The target is thioredoxin from Clupeocephala.

Target sequence: MIIVIEDKASFESNLKNAGNRLVVVDFTATWCGPCQIIAPFFKALSENPDNKNVVFLKVDVDEAADVAALCGISCMPTFYFYKAGQKINEFAGSNKEKLEQFIINLR

Starting nanobody, numbered sequentially along the chain: DVQLVESGGGLVQPGGSLRLSCAASGFTFSIASMGWFRQAPGKEREFIGAIHVTTQLAWYAYSEKGRFTISRDNSKNTLYLQMNSLRPEDTAVYYCAAKTRDILTGRISYYWGQGTLVTVSS

Here is the predicted structure of the unmutated complex.
Amino acid sequence: MIIVIEDKASFESNLKNAGNRLVVVDFTATWCGPCQIIAPFFKALSENPDNKNVVFLKVDVDEAADVAALCGISCMPTFYFYKAGQKINEFAGSNKEKLEQFIINLR
Amino acid sequence: DVQLVESGGGLVQPGGSLRLSCAASGFTFSIASMGWFRQAPGKEREFIGAIHVTTQLAWYAYSEKGRFTISRDNSKNTLYLQMNSLRPEDTAVYYCAAKTRDILTGRISYYWGQGTLVTVSS
């Protein structure tokens, strides 16, 4: 299940409430073609039983600009990976294989 | 009820620079963000980047980072695209777009300019 983040408070709350679970953040926008191409894959990963303890967040940079600014997002799509409130990895670009591999390695 | 007019296109040599402009008119109060797209011959329209009007936060398609800069002059409702280190592959029609949000209903609408041609050739 994907949690849609609408503001900075919600973003910070979800990072804290996840505890030691992996949190994966998809920084995206409706205008961004590559973002929309990978979105169904991100959703499928969120519904995969192997990832039941992984928290999936979606941040639309047009709708949650304060979160995008907080994180210094300048290109899309960008994926951030958190544990215990700390960013432990990231990458940019529409790379399905890399996204899946990072989740497998970090979950 | 928003009109967009691009300008600044033309012929430029490889390695050159060009600055595109997009003047917005009409009900510009409703504009939430503006962006640049391009369409090369025989290709689909592709996203370059956009800017959020209120925060001035700009973001770009991953493939376009580093050579192009988006900025906006709020006092003139004008969006800019600064293009550097141009290559023949950048030859395309460049389009300005605006995303609007109706203050009463929250309805999202998209408006497009007619485009301006950029040709990068020796």
């Amino acid at each position: 299940m994907i949690i849609v983040i609408e503001d900075k408070a919600s973003f910070e709350s979800n990072l804290k409430n996840a505890g030691n679970r992996l949190v994966v953040v998809d920084f995206t926008a409706t205008w961004c073609g590559p973002c929309q191409i990978i979105a169904p894959f991100f959703k499928a990963l969120s519904e995969n039983p192997d990832n039941k303890n992984v928290v999936f967040l979606k941040v639309d940079v047009d709708e949650a600009a304060d979160v995008a600014a907080l994180c210094g997002i300048s290109c899309m799509p960008t994926f951030y990976f958190y544990k215990a409130g700390q960013k432990i990895n990231e990458f940019a670009g529409s790379n399905k294989e890399k996204l899946e591999q990072f989740i497998i390695n970090l979950r | 009820d928003v009109q967009l007019v691009e300008s600044g296109g033309g012929l430029v040599q490889p390695g050159g620079s060009l600055r595109l402009s997009c003047a917005a008119s009409g009900f510009t109060f409703s504009i939430a963000s503006m962006g640049w797209f391009r369409q090369a011959p025989g290709k689909e329209r592709e996203f370059i980047g956009a800017i959020h009007v209120t925060t001035q936060l700009a973001w770009y398609a991953y493939s376009e980072k580093g050579r192009f800069t988006i900025s906006r002059d709020n006092s003139k409702n004008t969006l800019y695209l600064q293009m550097n280190s141009l290559r023949p592959e950048d030859t395309a029609v460049y389009y300005c777009a605006a995303k609007t949000r109706d203050i009463l209903t929250g309805r999202i609408s998209y408006y497009w300019g007619q485009g301006t041609l950029v040709t990068v050739s020796s």

Every structure and binding verdict here is a prediction drawn from a modelled interface, not a measurement.

Trial 1, K99L+S109Y, is predicted to impair binding. In the binder's CDR3 loop, Lys99 rests against the target's Trp31 and forms salt bridges with its Asp62 and Glu63. Leucine keeps the tryptophan contact but cannot pair with either acid. Position 109 makes no lasting target contact before or after, so the lost charge is the likely cause. The starting design remains the current lead.

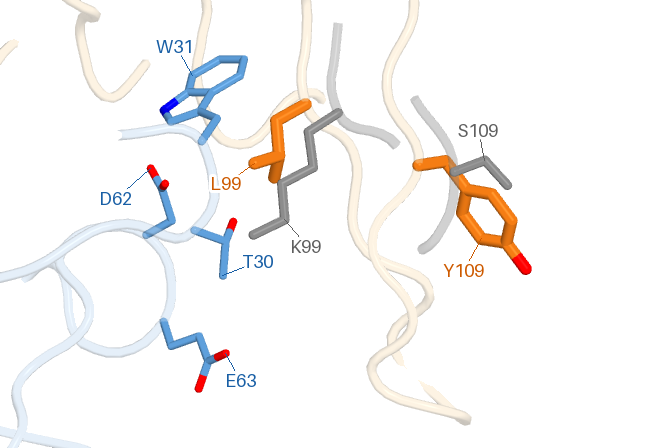
K99L+S109Y, with old side chains in gray, new ones in orange, and the target's Thr30, Trp31, Asp62 and Glu63 in blue. The close-ups each come from a single predicted structure, whose polar contacts are dashed; a bond that most other predictions lack is treated as absent in the text.

In trial 2, L57K+K99L is predicted to bind far worse. The mutations again remove the charge at 99, and they add one in CDR2, where Leu57 grazes the target's helical Ala65, Ala68 and Ala69. Lysine may suit that nonpolar patch poorly, but the complex is too uncertain to show new contacts.

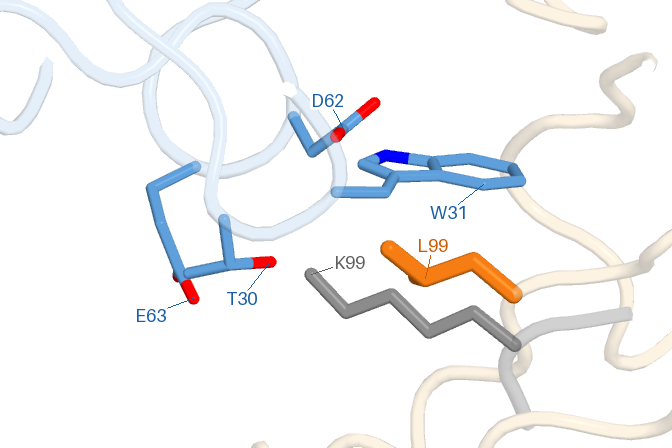
K99L, shown with the target's Thr30, Trp31, Asp62 and Glu63.

Trial 3, L57M+A58S, leaves predicted binding about the same. The flexible Met57 settles more fully against the target's Ala68 and Ala69, while binder residue 58 only brushes Ile73 and Ser74 as either alanine or serine. The added contact brings no clear benefit, and neither mutation is kept.

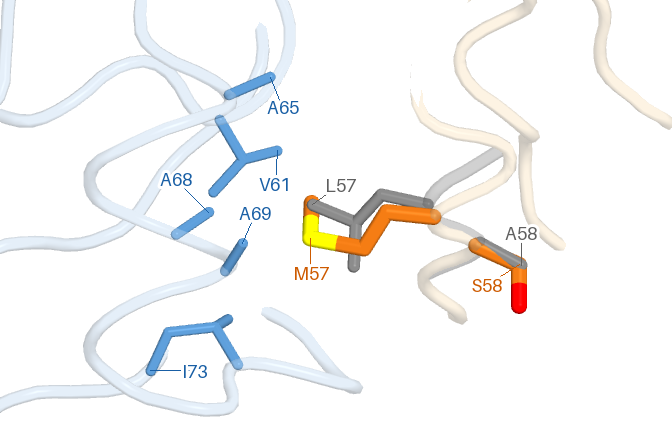
L57M+A58S, with target residues Val61, Ala65, Ala68, Ala69 and Ile73.

With A50S+H52I, trial 4, the prediction is essentially unchanged. In CDR2, Ser50 adds a hydrogen bond to the target's Trp31, whereas Ile52 loosens the histidine's contact with the target's Asp62 and Ala65. A gain and a loss may cancel, and the current lead stands.

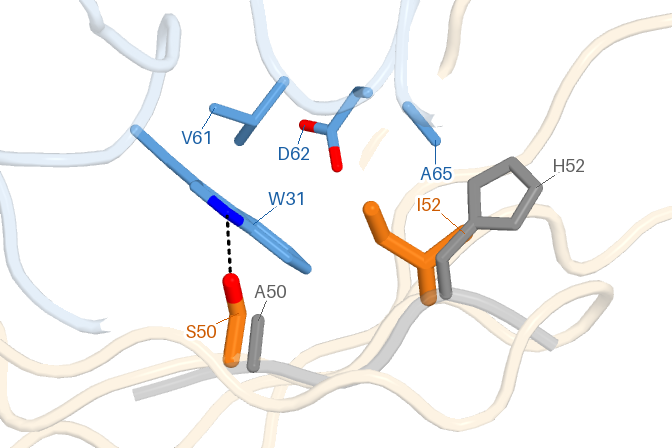
A50S+H52I, with the target's Trp31, Val61, Asp62 and Ala65.

Trial 5, A32Q+Y110F, is predicted to improve binding. In CDR1, Ala32 has no stable target contact, but the longer, polar glutamine lies against the target's Asp62 and hydrogen bonds to its backbone and to Glu63. In CDR3, Phe110 preserves the tyrosine's packing on target Trp31, and Lys99 gains a hydrogen bond to target Thr30. Glutamine's bonds offer a plausible explanation, though the mutations are not tested separately. Both enter the current lead.

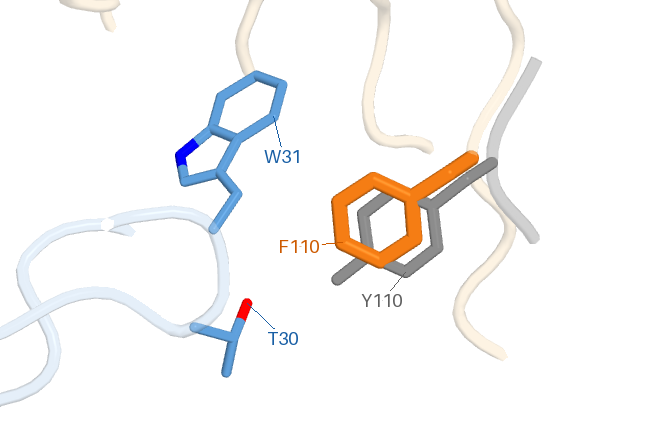
Y110F, with the target's Thr30 and Trp31.

M34Q+F110Y, trial 6, is predicted to bind about as well as the current lead. The restored tyrosine hydrogen bonds to the target's Thr30 and still packs against Trp31, which binder residue 34 only skims in either form. The hydroxyl at 110 therefore seems to matter little. The pair is set aside.

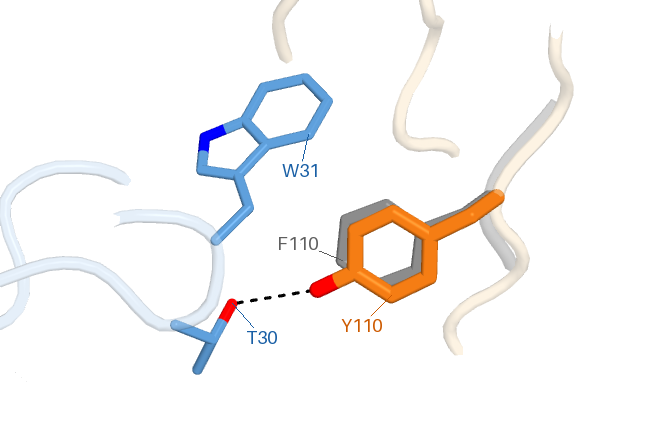
F110Y, with target residues Thr30 and Trp31.

In trial 7, L57F+K99A, the modelled interface deteriorates. Phe57 extends its contact from the target's Ala68 to Ala69 and Ile73. Ala99, however, gives up both salt bridges and the bond to target Thr30, and the binder's His52 loses its packing on Asp62. Extra nonpolar contact apparently cannot replace those polar interactions.

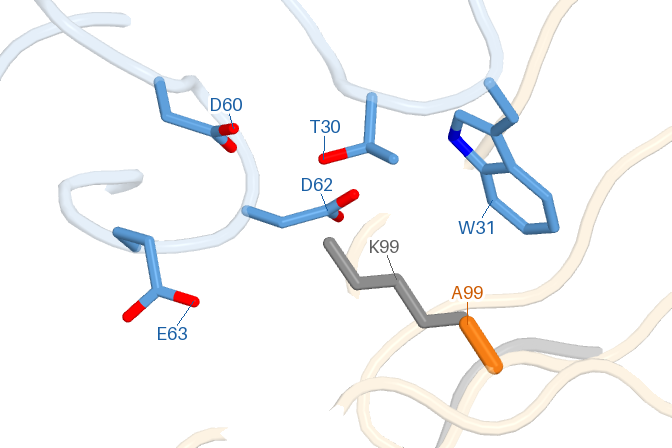
K99A, with the target's Thr30, Trp31, Asp60, Asp62 and Glu63.

Trial 8, M34Q+K99R, makes little difference to predicted binding. Arginine keeps both salt bridges and packs against the target's Trp31 and Asp62, suggesting that either long, positive side chain serves here. The bond to target Thr30 disappears, as does packing by the binder's His52 on Asp62 and Ala97 on Trp31. Gln34 stays peripheral, and neither mutation is adopted.

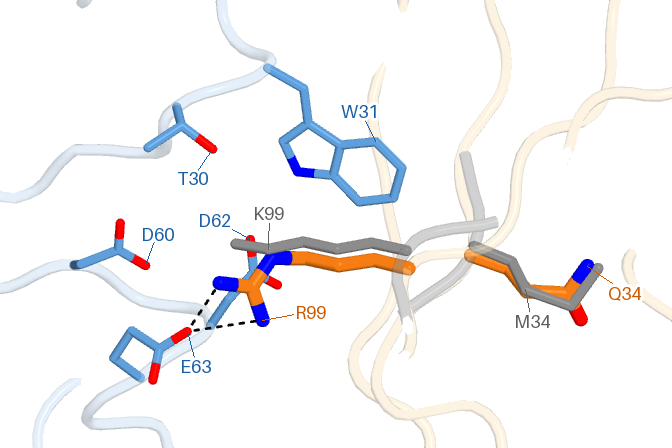
M34Q+K99R, with target residues Thr30, Trp31, Asp60, Asp62 and Glu63.

Q32H+G35L, trial 9, is about as likely to bind as the current lead, by the model. His32 loses the glutamine's contacts. Leu35 presses against the target's Trp31, but the binder's Ser33, Phe37 and Ala97 stop doing so, as though displaced. New hydrogen bonds from binder His52 and Trp59 to the target backbone may offset these losses. The current lead is retained.

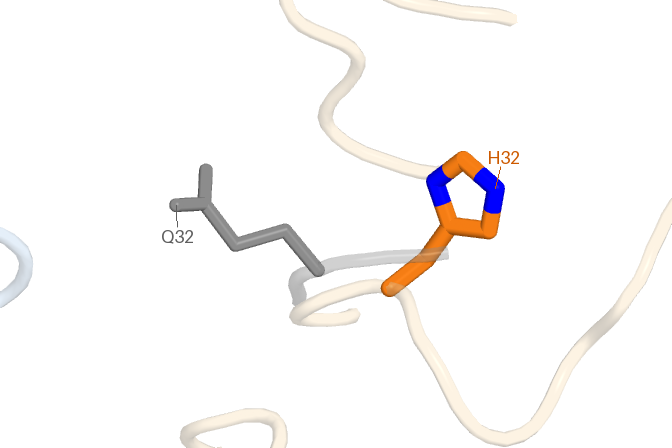
Q32H, with the old binder laid onto the new pose and no target residue near enough to draw.

Trial 10, H52Y+R101N, is predicted to impair binding severely. Tyr52 makes more contacts than histidine, including hydrogen bonds to the target's Val61 and Asp62, while Asn101 in CDR3 loses arginine's salt bridge to Glu63. That lost charge pair may be the cause, although a cost from the bulkier tyrosine cannot be excluded. More contacts at one position do not guarantee a better design.

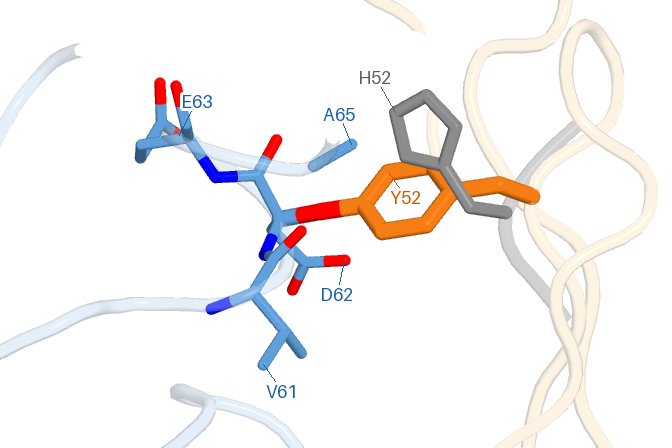
H52Y, with the target's Val61, Asp62, Glu63 and Ala65.

After G35D+W59F in trial 11, the nanobody is far less likely to bind, by the model. In the current lead, Trp59 of CDR2 spans the target's Val61, Asp62, Ser74 and Met76, and Gly35 lies just within reach of target Trp31. Phenylalanine offers less surface, and aspartate may bury a charge beside the target's ring. With no reliable arrangement predicted, both explanations remain tentative.

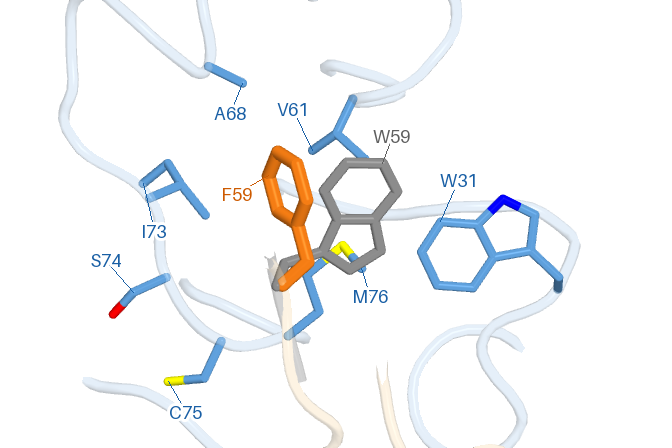
W59F, with target residues including Trp31, Val61, Ser74 and Met76.

In trial 12, K99R+F110L, the modelled interface improves. Arg99 holds both salt bridges and trades the bond to target Thr30 for packing against Asp62. Leu110 still touches target Trp31, and the binder's Thr55 now meets the helical Ala65 and Ala69. Since K99R makes little difference alongside M34Q, the benefit may come from leucine or its combination with arginine. Both mutations are carried forward.

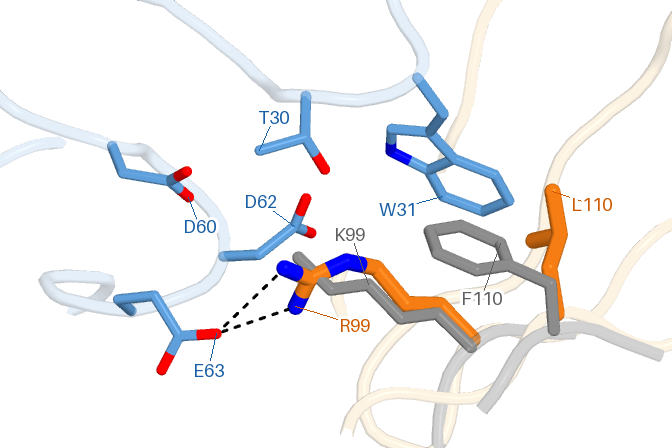
K99R+F110L, with the target's Thr30, Trp31, Asp60, Asp62 and Glu63.

H52A+R99S, trial 13, is predicted to bind much worse. The binder's His52 and Arg99 both engage the target's Asp62, with histidine also reaching Ala65 and arginine Trp31 and Glu63. Two short, neutral replacements probably strip away packing and charge pairing together, though the variant cannot be placed on the target with confidence.

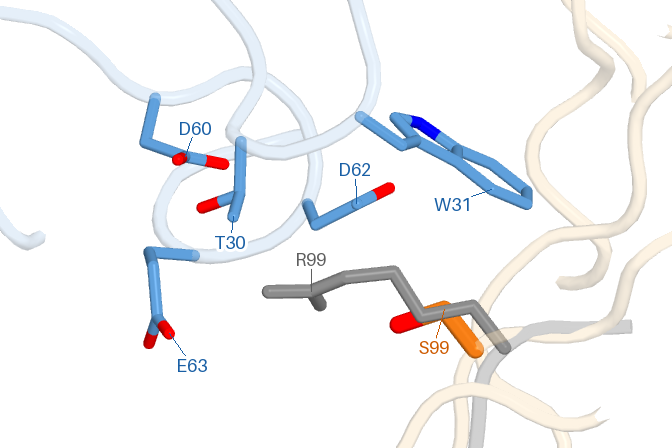
R99S, with target residues Thr30, Trp31, Asp60, Asp62 and Glu63.

Trial 14, T54R+L57N, is predicted to bind better. In CDR2, Thr54 has no consistent partner, whereas arginine reaches the target's helical Asp66 to form a salt bridge. Asn57 exchanges leucine's packing on target Ala68 and Ile73 for contact with Ala69 and a hydrogen bond to the Ile73 backbone. The binder's Tyr62 also picks up Cys75, while its Thr55 leaves Ala69. Either new polar interaction could contribute, and both mutations join the current lead.

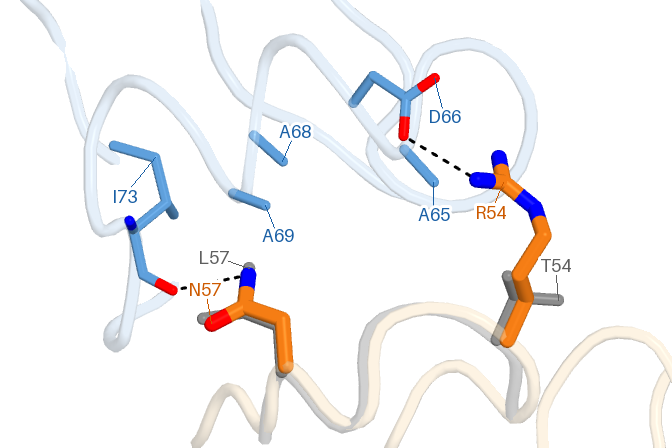
T54R+L57N, with the target's Ala65, Asp66, Ala68, Ala69 and Ile73.

With S33Q+R99H, trial 15, the modelled interface deteriorates sharply. The binder's small Ser33 touches target Trp31 and hydrogen bonds to Asp62, so glutamine may crowd this spot. Histidine, shorter than arginine and mostly neutral, is unlikely to sustain the salt bridges at 99. No dependable structure emerges to distinguish these effects.

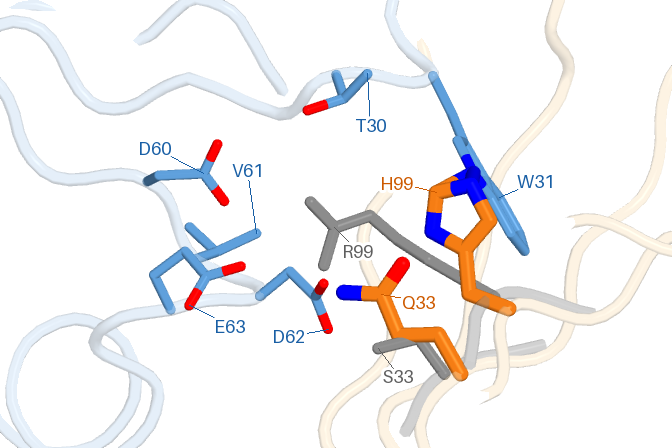
S33Q+R99H, with target residues Thr30, Trp31 and Asp60 through Glu63.

Trial 16, N57S+A98S, leaves predicted binding roughly level. Ser57 loses the backbone bond to target Ile73 and only grazes Ala69, while binder residue 98 remains marginal to Trp31. Elsewhere, the binder's Phe47 replaces Ala97 against Trp31, its Gln32 loses the bond to Glu63, and its Tyr62 leaves Cys75. The contacts do not explain why these losses cost so little. Neither mutation is kept.

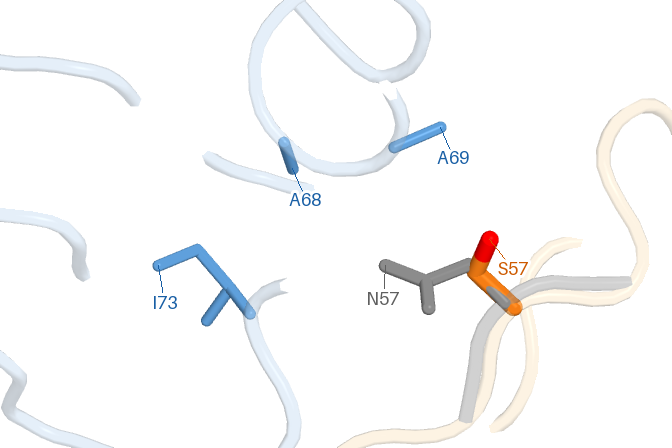
N57S, with the target's Ala68, Ala69 and Ile73.

The best design is that of trial 14. It carries A32Q+T54R+L57N+K99R+Y110L, has a confidently modelled interface, and is predicted to bind far better than the start.

Final sequence: DVQLVESGGGLVQPGGSLRLSCAASGFTFSIQSMGWFRQAPGKEREFIGAIHVRTQNAWYAYSEKGRFTISRDNSKNTLYLQMNSLRPEDTAVYYCAARTRDILTGRISLYWGQGTLVTVSS

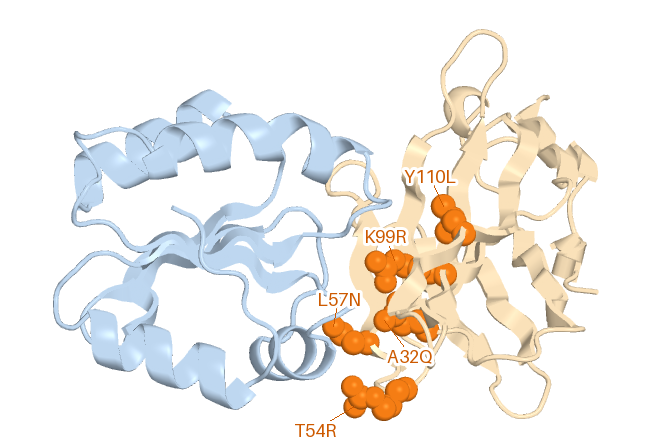
The final complex, with the target in pale blue, the binder in pale orange, and side chains that differ from the start as orange spheres.

The predictions favor a binder that meets the target's acids with long, positive side chains: lysine or arginine at 99 for Asp62 and Glu63, Arg101 for Glu63, and Arg54 for Asp66. The binder's Gln32, Ser33 and His52 add hydrogen bonds around Asp62. The target's Trp31 is surrounded by largely nonpolar surface from binder Phe37, Ala50, Ala97 and Leu110, with no aromatic ring required at 110. The binder's broad Trp59 and the backbone bonds of Tyr60 and Tyr62 hold the target loop from Ser74 to Met76, while position 57 accepts several uncharged side chains.

The clearest thing to avoid is losing the positive charge at 99, since every variant that does so is predicted to bind worse. The predictions also disfavor H52Y+R101N and G35D+W59F, and suggest caution with Lys57, Ala52 and Gln33, although none of these mutations is tested alone.